The target is beta-hydroxyacyl-ACP dehydratase from Companilactobacillus.

Target sequence: MTTKPENLIPQRYPFEFIDKFVRVEAGVEASAIKLISINEWFFSQDNPNNLIVPRPFVIEMMAQTGVGAILSLHEGENLNVFFGGIRNAMFFKDIVPGDVLNITVKMKKIKGKVGLGSGIVLRNEVVICKADLIFIIEG

Starting nanobody, numbered sequentially rather than by an antibody scheme: QVQLVESGGGLVQAGGSLRLSCAASGITLRGAVNAWYRQDPGKQRALVARIMMFGTINYDDSVKGRFTISRDNAKNTVHLQMNSLKPEDTAVYYCNAEDLYDDIDYWGQGTQVTVSS

All structures and outcomes here are computed predictions, untested by experiment.

## Round 1: R30K/Y101Q

Binder R30, in CDR1, rests against the like-charged target R23. Binder Y101, in CDR3, hydrogen-bonds to target E29 and T104 and lies across T104, V105, K106, S118 and I120. The predicted effect of R30K/Y101Q on affinity is strongly detrimental, so the starting design remains the parent sequence. The variant cannot be placed reliably. Lysine preserves the charge, making the lost aromatic ring the likelier cause, though neither mutation is isolated.

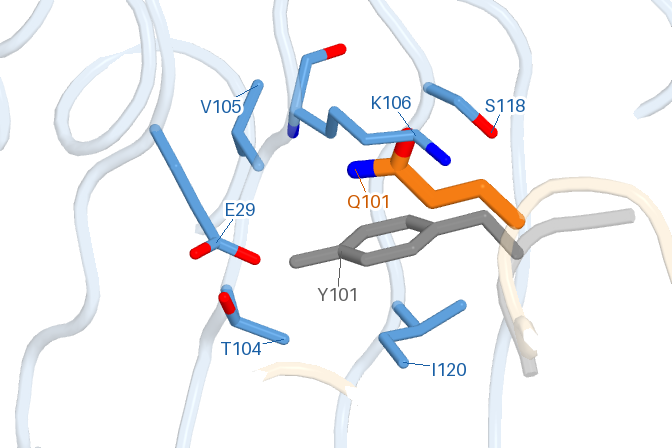
Y101Q overlaid on the parent pose, with the old side chain gray, the new one orange, and target residues including E29, T104 and I120 blue. Only one of the repeated predictions is pictured each time, with dashes for its possible hydrogen bonds; the description keeps to bonds found in a majority of the models.

## Round 2: Y101E/D103K

The same tyrosine becomes an acid, while binder D103, salt-bridged to target K130, becomes a base. The binder bearing Y101E/D103K is predicted to engage the target far less tightly than the parent sequence does. Its contacts are uncertain, but glutamate probably covers the target strands poorly, and lysine may repel target K130.

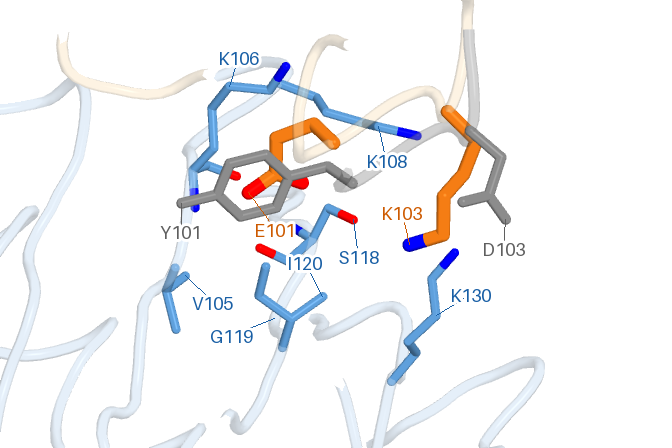
Y101E/D103K overlaid on the parent pose near target K106, I120 and K130.

## Round 3: R30L/D99A

Binder R30 adjoins target R23, and binder D99 forms a salt bridge with target K106. If R30L/D99A is applied, binding is expected to fall sharply. No dependable pose emerges. Any relief from separating two arginines is apparently outweighed by losing their packing, the salt bridge, or both.

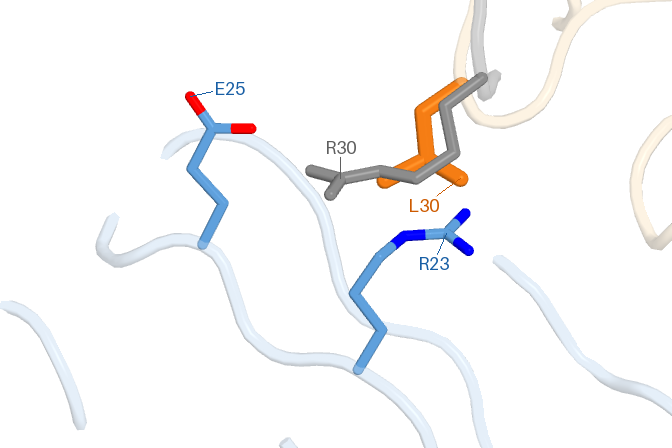
R30L overlaid on the parent pose beside target R23 and E25.

## Round 4: R30S/G55T

Serine replaces the arginine beside target R23, and threonine replaces CDR2 residue G55, whose backbone hydrogen-bonds to target E125. The computed outcome for target engagement is a large loss, with the binding geometry unresolved. A branched side chain may strain a turn that suits glycine, although removing R30 could suffice.

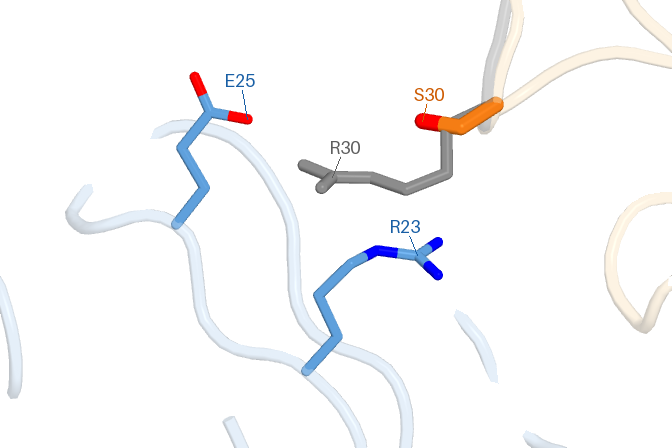
R30S overlaid on the parent pose beside target R23 and E25.

## Round 5: R30G/G31T

Both mutations fall in CDR1, where R30 meets target R23 and G31 only grazes target E29. With R30G/G31T in place, predicted binding is much weaker than for the parent sequence. There is no trustworthy complex to inspect, but moving the glycine and removing a long side chain could reshape the loop.

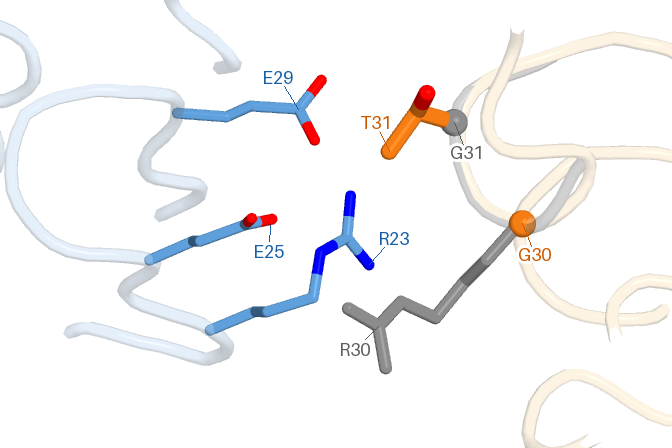
R30G/G31T overlaid on the parent pose near target R23, E25 and E29.

## Round 6: M52F/F54Y/E98R

In CDR2, M52 leans on target E125, while F54 contacts target S31, N102, L122 and E125. Binder E98 has no persistent target partner. The M52F/F54Y/E98R variant is predicted to be a better binder and becomes the parent sequence.

F52 still meets target E125, and Y54 gives up target S31 but hydrogen-bonds to T104. Binder M53 now also touches that threonine, while Y101 releases target T104 and V105. R98 makes no lasting contact. The gain might reflect CDR2 repacking or an indirect effect of the charge reversal, and no single mutation can take the credit.

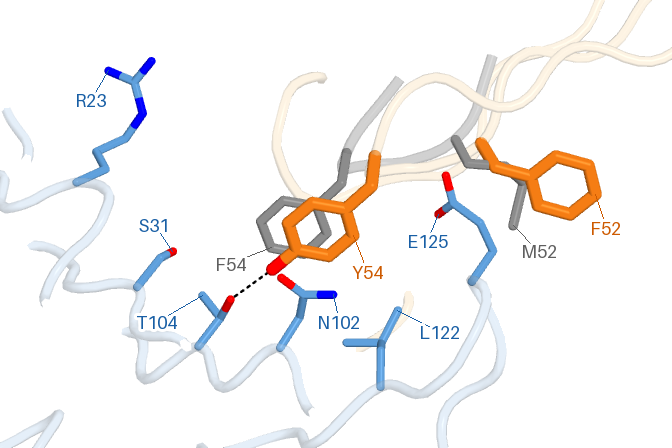
F54Y and M52F with target N102, T104, L122 and E125.

## Round 7: L100A/D103S

In CDR3, L100 sits against target V127, and D103 pairs with target K130. The expected effect of L100A/D103S on affinity is severely detrimental. Although the variant has no reliable pose, the shorter side chains presumably sacrifice hydrophobic contact and charge pairing together.

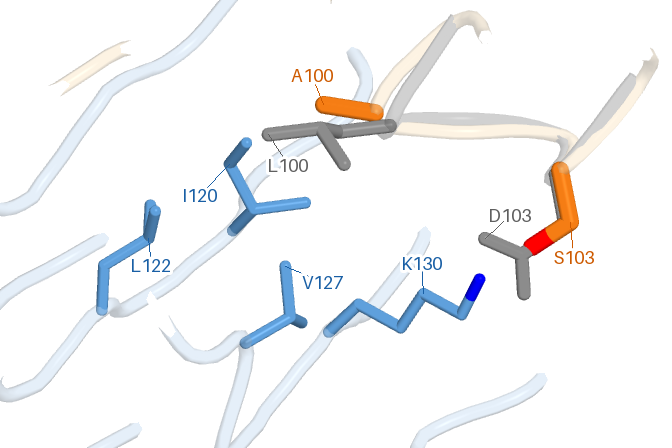
L100A/D103S overlaid on the parent pose near target V127 and K130.

## Round 8: M53G/Y101H

Binder M53 touches target T104, I120 and L122. Binder Y101 hydrogen-bonds to target E29 and covers K106, S118 and I120. The binder bearing M53G/Y101H is modelled as engaging the target less tightly than the parent sequence does.

G53 keeps only its backbone bond to target E125. H101 loses target E29 but hydrogen-bonds to S118 and adds T104, V105 and G119, while binder L100 reaches target I120. These additions seem unable to repay the loss of methionine packing or the tyrosine's hydrogen bond.

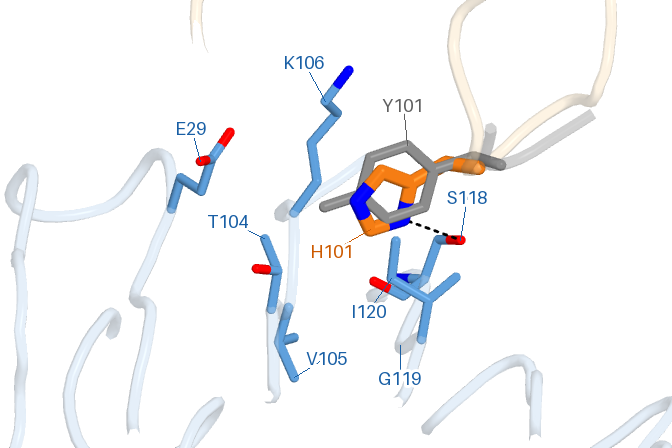
Y101H with target E29, T104, S118 and I120.

## Round 9: F52I/T56L/Y101V

Binder F52 and T56 both touch target E125, with T56 also hydrogen-bonding to it, and Y101 spans the target strands. If F52I/T56L/Y101V is applied, binding is predicted to drop steeply. The new contacts cannot be assigned. These aliphatic side chains offer neither flat rings nor hydrogen bonds, which may weaken both loops' hold.

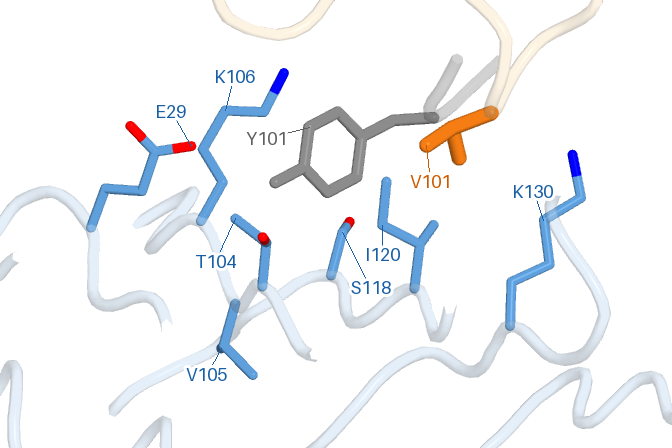
Y101V overlaid on the parent pose near target E29, K106 and I120.

## Round 10: F52L/Y54F

Binder F52 rests on target E125, and Y54 hydrogen-bonds to target T104 while touching N102, L122 and E125. The computed outcome of F52L/Y54F for engagement is essentially no change, and the parent sequence is kept.

L52 maintains the contact with target E125. F54 lies against target T104, whose hydrogen bond passes to binder Y101, and M53 leaves target L122. The hydroxyl at position 54 therefore looks dispensable, although the mutations could offset each other.

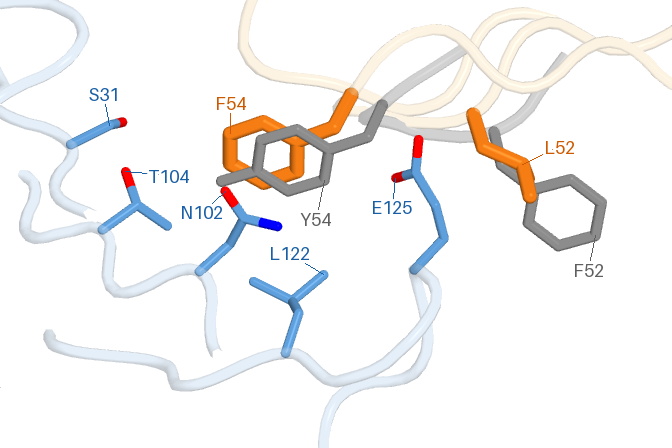
Y54F and F52L with target N102, T104, L122 and E125.

## Round 11: R30Y/Y54R/L100Y

These mutations span all three loops: R30 beside target R23, Y54 against target N102 and L122, and L100 on target V127. With R30Y/Y54R/L100Y in place, modelled binding is far weaker than for the parent sequence. Placement is uncertain. Arginine may be costly beside the nonpolar target L122, and either new tyrosine may fit poorly.

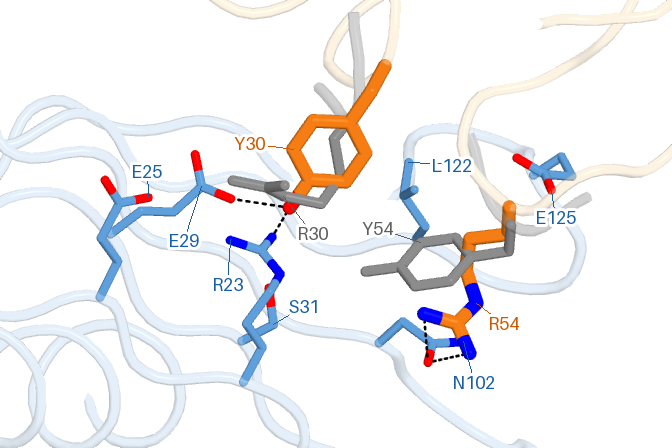
Y54R and R30Y with target R23, N102, L122 and E125.

## Round 12: Y54R/L100K

Positive charges replace the binder residues lying against target L122 and V127, this time with R30 intact. The Y54R/L100K variant is predicted to be a much worse binder than the parent sequence. It finds no convincing pose, plausibly because charged groups must shed water to occupy these hydrophobic sites.

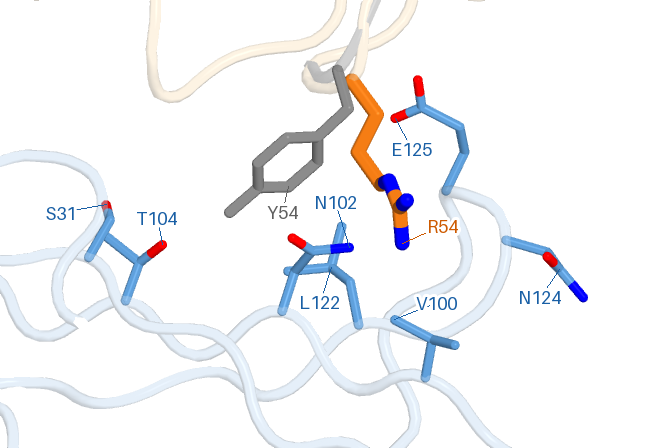
Y54R overlaid on the parent pose near target N102, L122 and E125.

## Round 13: F52L/G55H/Y101F

Binder F52 and the backbone of G55 contact target E125, while Y101 hydrogen-bonds to target E29. The predicted effect of F52L/G55H/Y101F on affinity is detrimental.

L52 and H55 preserve their contacts with target E125. F101 still covers the strands but has no bond to target E29. Because F52L appears in the neutral variant of round 10, suspicion falls on the missing hydroxyl or the loss of glycine's flexibility.

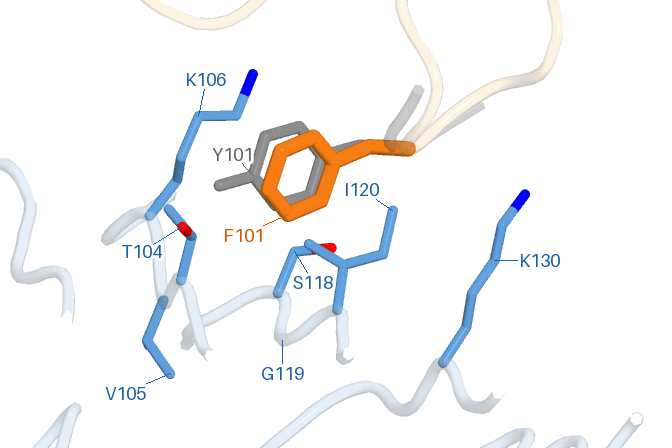
Y101F with target T104, K106, S118 and I120.

## Round 14: R30N/Y54F/L100H

Binder R30 touches target R23, Y54 hydrogen-bonds to target T104, and L100 covers target V127. The binder bearing R30N/Y54F/L100H is expected to engage the target far less tightly than the parent sequence does. Its interface is unresolved. Since phenylalanine is accommodated at position 54 elsewhere, the polar replacements for R30 and L100 are the likelier causes.

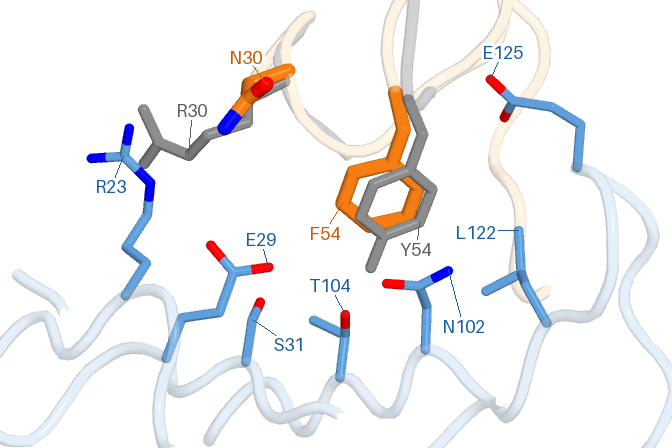
Y54F and R30N overlaid on the parent pose near target R23, T104 and L122.

## Round 15: Y54F/N58E

Binder Y54 loses the hydroxyl with which it meets target T104, and N58, a CDR2 residue without a stable target partner, becomes acidic. If Y54F/N58E is applied, binding is predicted to go up, and this variant becomes the parent sequence.

F54 nestles against target S31, N102, T104 and L122. Binder Y101 regains its hydrogen bond to target T104 and adds packing against E29, while M53 leaves target L122. A similar rearrangement brings no gain in round 10, so retaining F52 or adding E58 may matter. E58 has no consistent target contact, leaving the improvement partly unexplained.

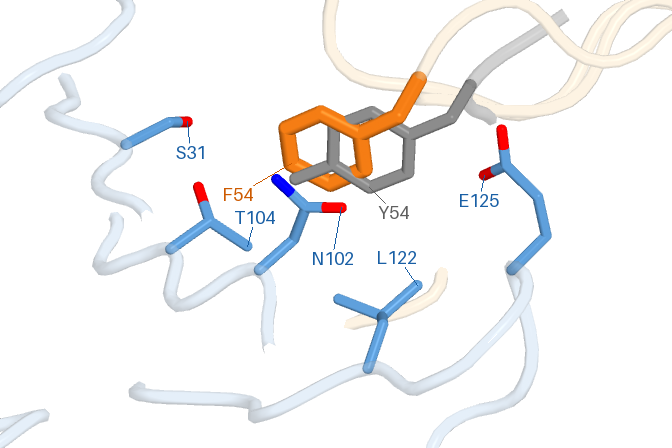
Y54F with target S31, N102, T104 and L122.

## Round 16: M53T/T56R/Y101F

Binder M53 rests on target T104, T56 hydrogen-bonds to target E125, and Y101 bonds to target E29 and T104. The computed outcome of M53T/T56R/Y101F for engagement is a large loss, with no credible pose. Arginine could in principle pair with target E125, but may be too long for this site. The shorter residue at 53 and the missing hydroxyl could also contribute.

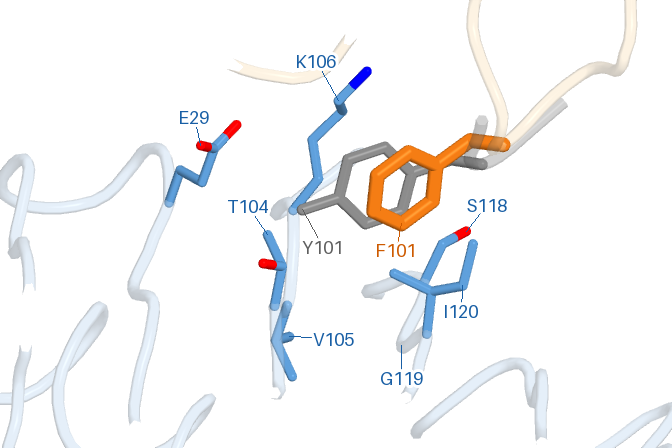
Y101F with target E29, T104, K106 and I120.

## What the predictions favor

The best design comes from round 15 and carries M52F/N58E/E98R, with position 54 back at phenylalanine. Its predicted binding is far better than that of the starting nanobody, and its interface is modelled with moderate confidence.

Final sequence: QVQLVESGGGLVQAGGSLRLSCAASGITLRGAVNAWYRQDPGKQRALVARIFMFGTIEYDDSVKGRFTISRDNAKNTVHLQMNSLKPEDTAVYYCNARDLYDDIDYWGQGTQVTVSS

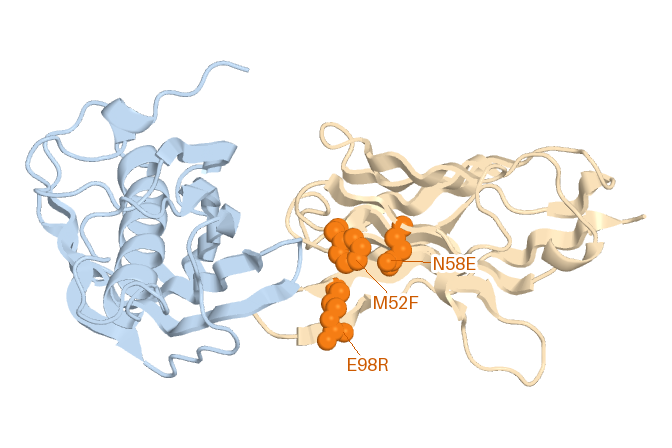
The final complex, with the target pale blue, the binder pale orange, and side chains that differ from the start as orange spheres.

The predictions favor a binder that holds the target's E125 loop with CDR2 and covers the neighboring strands with aromatic rings. The backbone of binder residues 53 to 56 hydrogen-bonds to that glutamate, with methionine at 53, glycine at 55 and threonine at 56 the preferred combination. Position 52 suits a bulky hydrophobic residue, and position 54 suits phenylalanine or tyrosine against target N102 and L122.

In CDR3, they favor tyrosine at 101, whose ring covers the strands while its hydroxyl reaches target E29 and T104. Beside it belong leucine at 100, against target I120 and V127, and an acid at 99, opposite target K106. Binder E58 and R98 accompany gains without steady target contacts, so their roles remain uncertain.

The predictions argue against charged residues at binder positions 54 and 100, and against replacing Y101 or R30. That arginine looks unfavorable beside target R23, yet every variant lacking it fares far worse. Because every round combines mutations, these preferences are inferences from recurring patterns.